Mutational analysis of a nanobody designed against a DUF2442 domain-containing protein

The target is a DUF2442 domain-containing protein from Prolixibacteraceae.

Target sequence: MDTVLSAKNRAKKRKDNSENKVEKKTIKVENARYVDGYKIEIEFNDHSFKTIDFGIFLTNRPHPQYNKYNDTELFKQFKIEDGNLVWGENWDLIFPVIQLYRGNINV

Starting nanobody, numbered sequentially along the chain: QVQLQESGGGLVQPGGSLRLSCAASGTGVDLILLGWYRQAPGKERELVASINPKGRPYYAESVEGRFTISRDNVKNTLYLQMNSLKPEDTAMYYCRDWNTGSWGQGTQVTVSS

This is the structural model for those sequences.
């Protein structure tokens, strides 16, 4: 009885095993979407989502290098670089990804 | 957690130089903005200098041109090179992590003739 498992069945089983890989050595930001105010919905590389309100941080911990992001038009110009959510070409505002993942940026 | 340890303070004559260090321990790649505050006797803490992860510095007007901030992301160490020191630079100098708001214990700089 030779294998009747097609290459498609083997590839499908391999896909299923890949989807069952559970270890993520480094959590990273995969995508981000502006919601309103200072809220951003963040998708991580494990496909989980968290909505973070950055307004509390900006109010409680001002700094001249990022105070300009109180202007929502500048705040909306965030980017994803190297798995990080960043503002400004020099990363004037950035949060450790684990803090975003836990929703714990105001500590 | 980020822990901060300052060193390099001391007594120096006006016009002299000192180099402060701040060893940061913890998750180094997650640090966002590091810098120095100082507190002179009878005054509130004031921002001296900061540096973002990409190496862009900020300086208070009172120290610009005399102080240089830098960071070594391999050693997770923040430096403040202080040149042309003046008596008004006398203060306790604190390292700070703006992400968590953590403070070091401080290192004393005294500029006296």
């Amino acid at each position: 009885m030779d294998t009747v498992l097609s290459a498609k069945n083997r590839a499908k089983k391999r896909k299923d095993n890949s989807e069952n890989k559970v270890e993520k050595k480094t959590i990273k930001v995969e995508n981000a979407r502006y919601v309103d105010g200072y809220k951003i919905e963040i998708e991580f590389n494990d496909h989980s989502f968290k909505t973070i309100d950055f307004g509390i941080f900006l109010t409680n911990r001002p700094h001249p290098q990022y105070n300009k992001y109180n202007d929502t038009e500048l705040f909306k110009q965030f980017k994803i670089e190297d798995g990080n959510l960043v503002w400004g070409e020099n990363w004037d505002l950035i949060f450790p990804v684990i803090q975003l993942y836990r929703g714990n940026i105001n500590v | 957690q980020v822990q901060l340890q300052e060193s390099g303070g001391g007594l120096v004559q006006p016009g002299g130089s000192l180099r402060l260090s701040c060893a940061a321990s913890g998750t180094g790649v997650d640090l966002i903005l590091l810098g120095w505050y100082r507190q002179a006797p009878g005054k509130e803490r004031e921002l001296v200098a900061s540096i973002n992860p990409k190496g862009r510095p900020y300086y208070a007007e009172s120290v610009e041109g005399r102080f240089t901030i830098s960071r070594d992301n391999v050693k997770n160490t923040l430096y403040l090179q202080m040149n042309s020191l003046k008596p008004e630079d006398t203060a306790m100098y604190y390292c700070r992590d703006w992400n968590t708001g953590s403070w070091g214990q401080g290192t004393q700089v005294t500029v006296s003739s």

All structures and outcomes below are computed predictions, plausible but unverified by measurement.

(1) In terms of predicted binding, P53V/R56G is a large improvement over the starting design. In CDR2, Pro53 rests on the target's Ile94, whereas valine rests on Trp91. Gly56 keeps the backbone hydrogen bond to the target's Gln65, giving up arginine's salt bridge with Asp92, its contact with Asn90 and its proximity to the like-charged Lys68. The pose shifts: the binder's Leu33 reaches the target's Gln65 and its Trp98 hydrogen-bonds to Tyr66, while Ser50 and Asn99 lose hydrogen bonds. Neither mutation can be credited alone; both enter the incumbent, the best design so far.

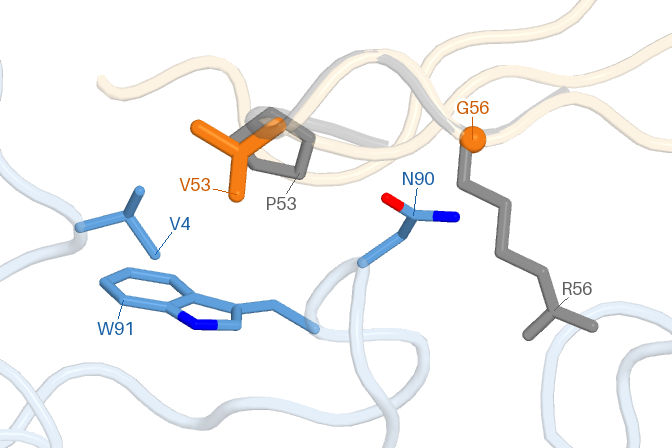
P53V/R56G near the target's Asn90 and Trp91, with the old binder laid onto the new pose (old side chains gray, new ones orange, target residues blue). In every panel, a dashed line is a polar contact in that particular model; only those that persist from model to model count as bonds in the text.

(2) With I32L in place, modelled binding is about the same as for the incumbent. In CDR1, isoleucine touches the target's Pro96, and leucine also reaches Ile94 and Phe95. The wider hydrophobic contact brings no evident benefit here, and Ile32 stays.

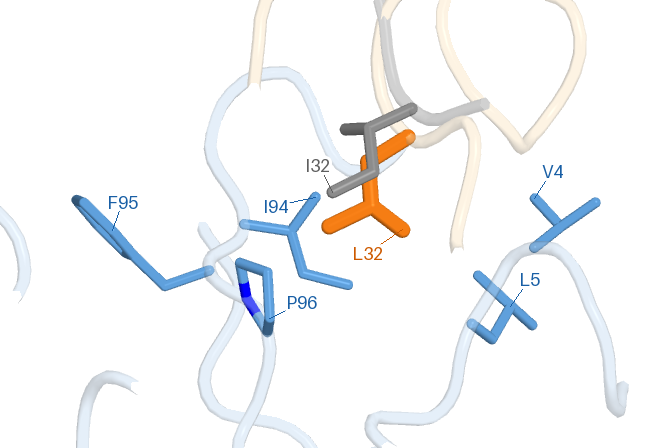
I32L beside the target's Ile94, Phe95 and Pro96.

(3) Against the target, the I32M/S50I mutant is predicted to perform far worse than the incumbent and is discarded. The model cannot place it reliably. Isoleucine lacks the hydroxyl with which Ser50, in CDR2, hydrogen-bonds to the target's Gln65. That loss is a plausible cause, although a flexible methionine replacing Ile32 against the target's Pro96 may contribute.

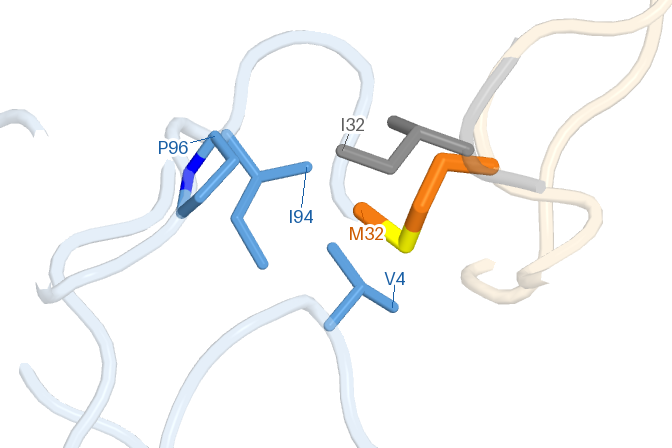
I32M near the target's Ile94 and Pro96, with the mutant laid onto the incumbent's pose.

(4) Given G56L/Y58H, the mutant is expected to roughly equal the incumbent in binding. Leu56 retains the backbone bond to the target's Gln65 and adds contact with Asn90, while the binder's Asn52 loses both Asn90 and Asp92. Further along CDR2, histidine covers only the target's Pro64, where the larger tyrosine also covers Gln65. Gains and losses may cancel, and neither mutation is kept.

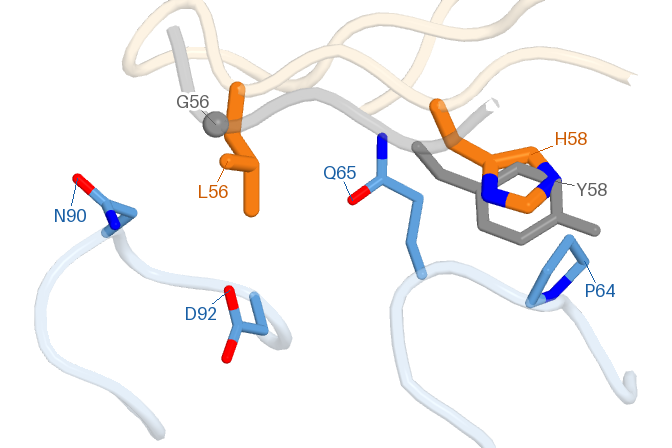
G56L/Y58H among the target's Pro64, Gln65, Asn90 and Asp92.

(5) For predicted binding, N52H is a long step backward from the incumbent. Asn52, in CDR2, hydrogen-bonds to the target's Asp92 and to the backbone of Asn90. With histidine no dependable pose emerges, perhaps because its rigid ring is too bulky beside this target loop. The mutation is rejected.

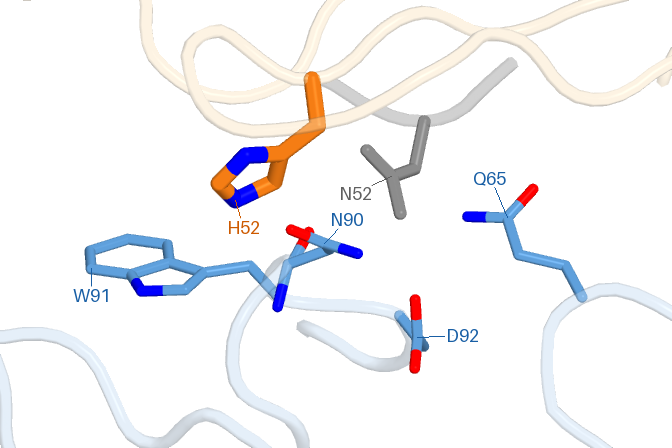
N52H near the target's Gln65, Asn90, Trp91 and Asp92.

(6) With I51L/Y58W in place, computed binding is much weaker than for the incumbent, so the pair is dropped. CDR2 residue 51 only grazes the target's Gln65 in either form, and tryptophan covers Pro64 and Gln65 as tyrosine does. The pose shifts and the binder's Leu33 leaves Gln65, but the contacts explain little of so large a decline.

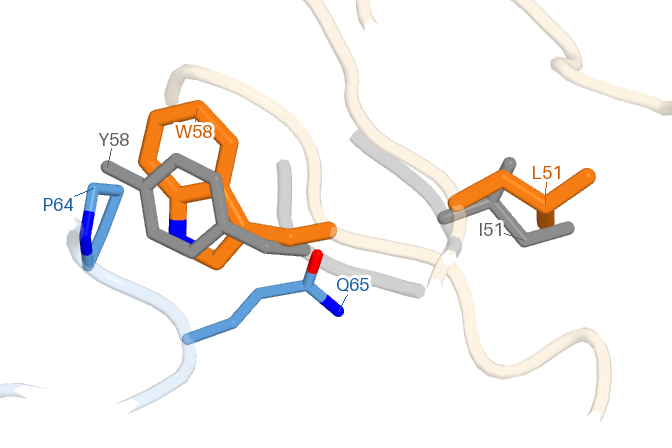
I51L/Y58W beside the target's Pro64 and Gln65.

(7) The G56D mutant is predicted to perform far worse than the incumbent. Aspartate keeps the backbone bond to the target's Gln65 and touches Asn90, but brings a negative charge close to Asp92. In the shifted pose, the binder's Asn52 loses the target's Asn90 and Asp92, and its Leu33 loses Gln65. Repulsion and crowding probably outweigh new contacts with the target's Phe95 and Tyr66. Gly56 remains.

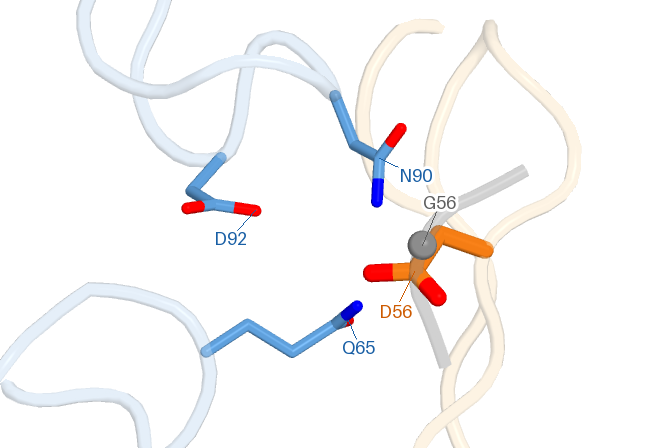
G56D near the target's Gln65, Asn90 and Asp92.

(8) Given V29G, the mutant is expected to match the incumbent in binding. Neither valine nor glycine makes lasting contact with the target from this CDR1 position, which is consistent with the neutral result. Val29 is retained.

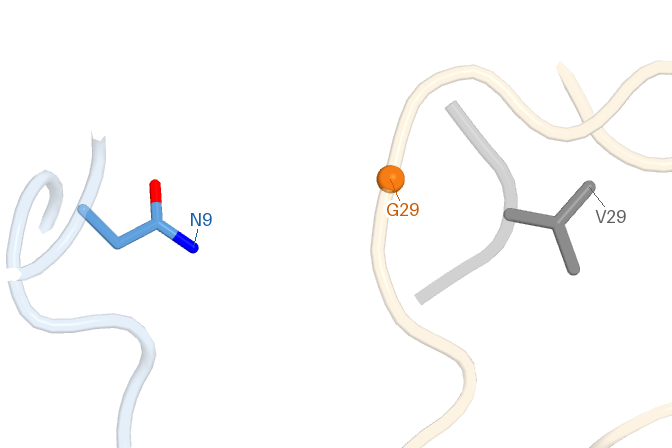
V29G shown with the target's Asn9.

(9) In terms of modelled binding, Y58W/N99L is an improvement over the incumbent, which it replaces. Trp58 presents a broader ring to the same target residues, Pro64 and Gln65. In CDR3, Asn99 merely brushes the target's Arg61 and Pro96, whereas leucine settles against Pro96, a suitably nonpolar partner. Neither mutation is isolated, but tryptophan is evidently tolerated, which casts suspicion on I51L, or its pairing with Y58W, in mutant 6.

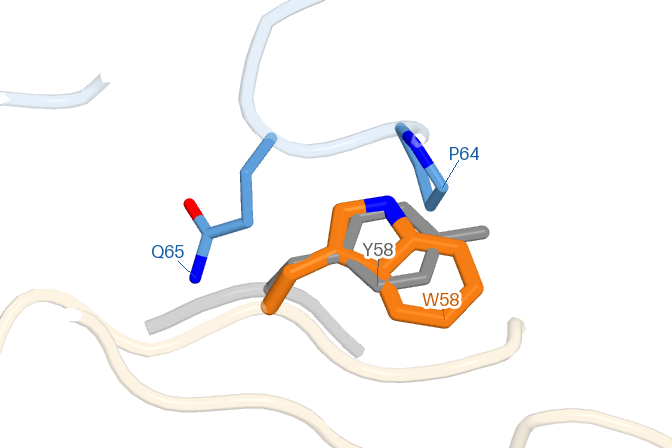
Y58W beside the target's Pro64 and Gln65.

(10) With N52A in place, predicted binding is stronger than for the incumbent. Alanine still touches the target's Asn90 but forfeits both of asparagine's hydrogen bonds. As the pose shifts, the binder's Lys54 forms a backbone-to-backbone bond with Asn90, and framework Leu47 and CDR3 Trp98 gain packing on the target's His63 and Tyr66, respectively. The binder's Trp58 leaves Gln65 and its Leu99 leaves Pro96. A small side chain apparently lets CDR2 seat better, in keeping with the result for histidine. Ala52 is carried forward.

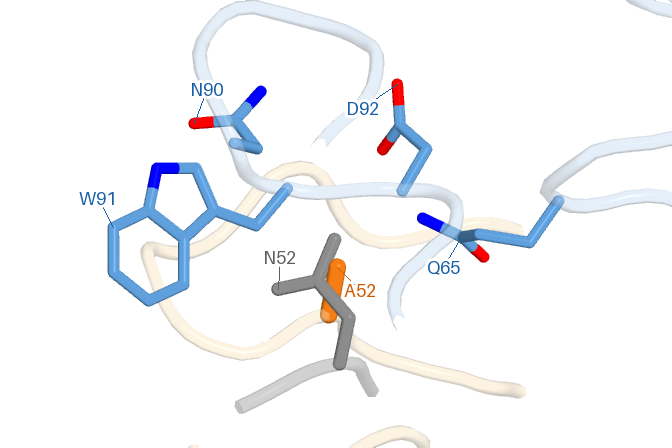
N52A near the target's Gln65, Asn90, Trp91 and Asp92.

(11) Against the target, the K54D mutant is expected to perform far worse than the incumbent. Lys54, in CDR2, forms a salt bridge with the target's Glu81 and lies against Asn90 and Trp91. The mutant has no reliable pose, plausibly because a short acidic side chain can supply neither that packing nor a charge complementary to this acidic region. Lysine stays.

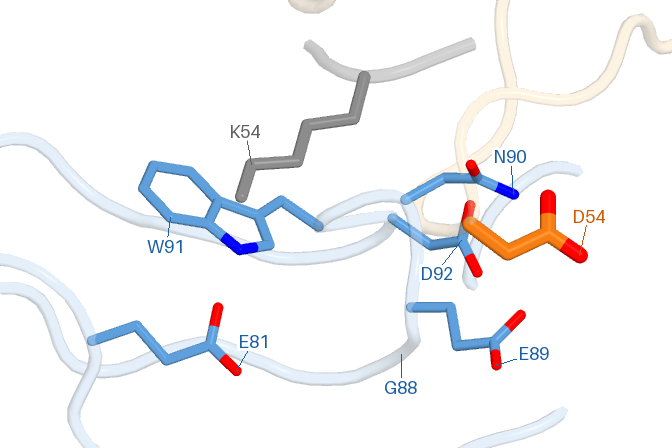
K54D near the target's Glu81, Asn90 and Trp91, with the mutant laid onto the incumbent's pose.

(12) Given I32L, the mutant is expected to surpass the incumbent in binding, and the mutation is adopted. Leucine adds the target's Ile94 to the Pro96 contact that isoleucine makes. The same exchange is neutral in mutant 2, so its value seems to depend on the intervening mutations, perhaps through the altered pose.

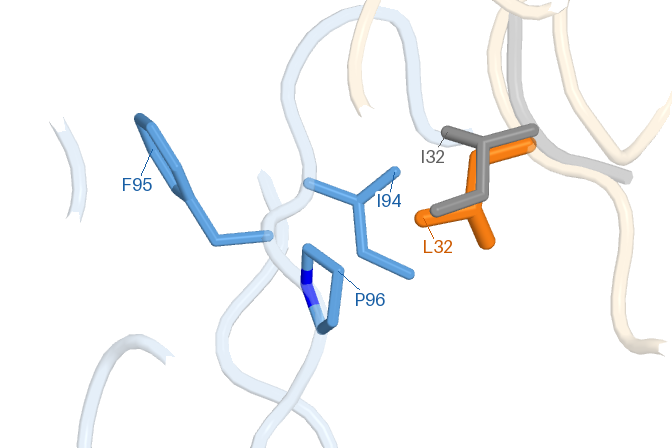
I32L beside the target's Ile94, Phe95 and Pro96.

(13) In predicted binding, A52Q/L99F is a step backward from the incumbent and is not retained. Leu99 now rests on the target's Phe57; phenylalanine additionally reaches Ile94, Phe95 and Pro96 and makes a backbone bond to Gln99. Gln52 exchanges alanine's contacts with the target's Gln65 and Asn90 for packing and a hydrogen bond at Asp92. The binder's Val53 and Lys54 both lose their backbone bonds to Asn90. Displacement of CDR2 by the longer glutamine may outweigh the added packing, though the two effects are not separated.

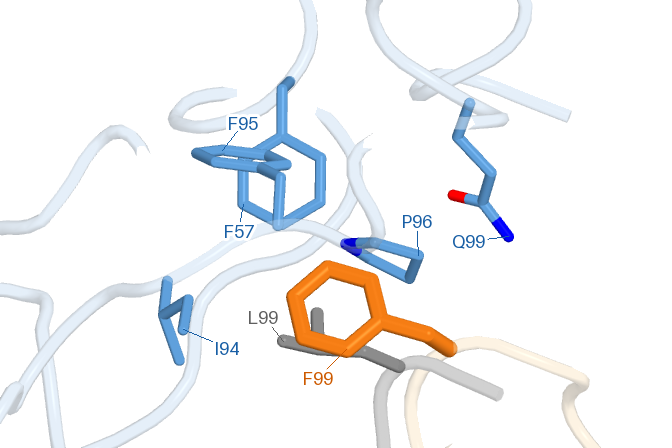
L99F among the target's Phe57, Ile94, Phe95, Pro96 and Gln99.

(14) With K54G/L99E in place, modelled binding is much weaker than for the incumbent, and no trustworthy pose is found. Glycine removes the side chain through which Lys54 engages the target's Glu81 and Trp91, while glutamate puts a charge where Leu99 meets the target's nonpolar Phe57. Either could be responsible, and both are discarded.

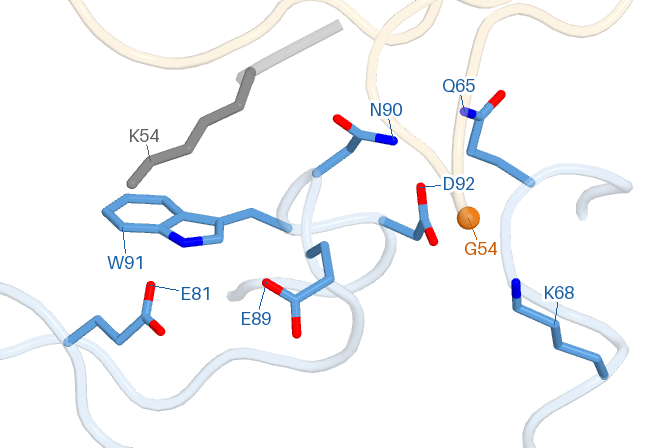
K54G near the target's Glu81, Asn90 and Trp91, with the mutant laid onto the incumbent's pose.

(15) The G56Y mutant is predicted to perform far worse than the incumbent. Tyrosine preserves the backbone bond to the target's Gln65 and touches Asn90, and the binder's Trp58 regains Gln65. However, the binder's Ala52 loses both target residues, and its Val53 loses the backbone bond to Asn90. Leucine and aspartate here also disturb residue 52, suggesting that these side chains compete with it for space. Glycine is kept.

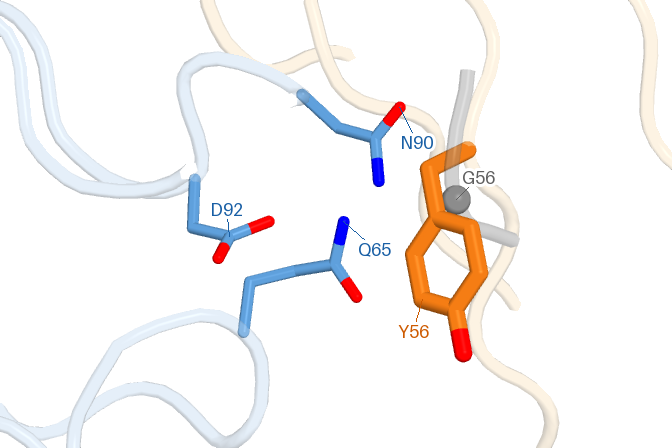
G56Y near the target's Gln65, Asn90 and Asp92.

(16) Given K54G/G55P, the mutant is expected to fall far short of the incumbent in binding and is rejected. The model finds no credible placement. Lysine's salt bridge with the target's Glu81 is again removed. Gly55 scarcely meets the target's Gln65 and Asn90, but proline may distort the CDR2 turn, so the cause cannot be assigned.

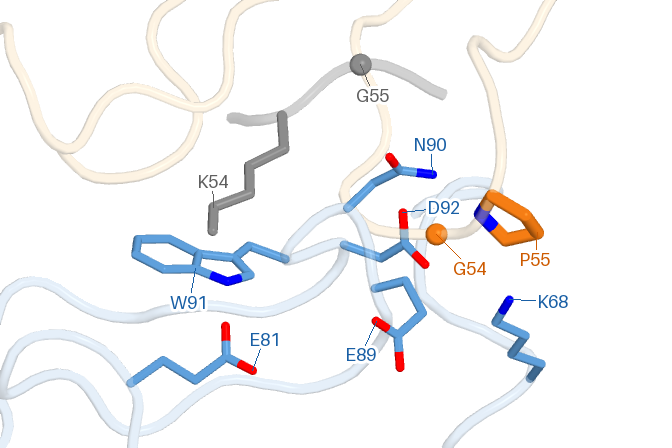
K54G/G55P near the target's Glu81, Asn90 and Trp91, with the mutant laid onto the incumbent's pose.

The best design overall is mutant 12, carrying I32L/N52A/P53V/R56G/Y58W/N99L. It is predicted to bind far better than the starting nanobody, with a confidently modelled interface.

Final sequence: QVQLQESGGGLVQPGGSLRLSCAASGTGVDLLLLGWYRQAPGKERELVASIAVKGGPWYAESVEGRFTISRDNVKNTLYLQMNSLKPEDTAMYYCRDWLTGSWGQGTQVTVSS

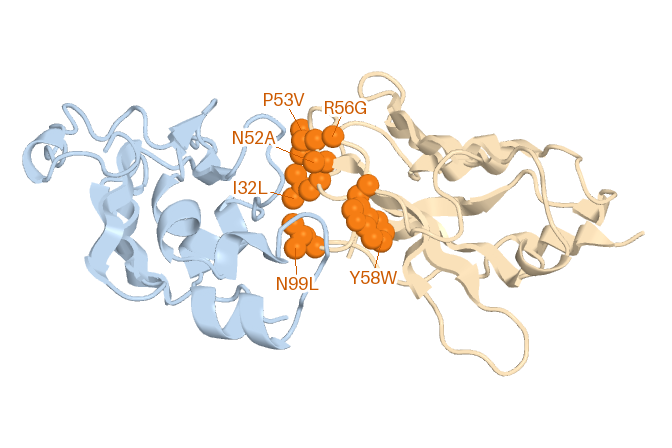
The final complex, with the target pale blue, the binder pale orange and side chains that differ from the start as orange spheres.

The predictions favor a CDR2 that fits closely against the target's loops at Gln65 and Asn90. In the binder, this means a small Ala52, backbone bonds from Val53 and Lys54 to Asn90, and valine against Trp91. It also means a long, positive side chain at 54 for the target's Glu81, a hydroxyl at 50 for Gln65, and glycine at 56.

Around this core, the model favors nonpolar and aromatic packing. The binder's Leu32 covers the target's Ile94 and Pro96, and its Leu99 covers Phe57. Its Leu33, Leu47, Trp58 and Trp98 cover the target's stretch from Arg61 to Tyr66, with Trp98 also hydrogen-bonding at both ends.

The predictions argue against bulk at binder position 52, removal of Lys54, and an acidic or large aromatic residue at 56. I51L, S50I and L99E are suspect, although each appears only alongside another mutation. Added contacts appear to offer little when they pull CDR2 away from the target's Asn90.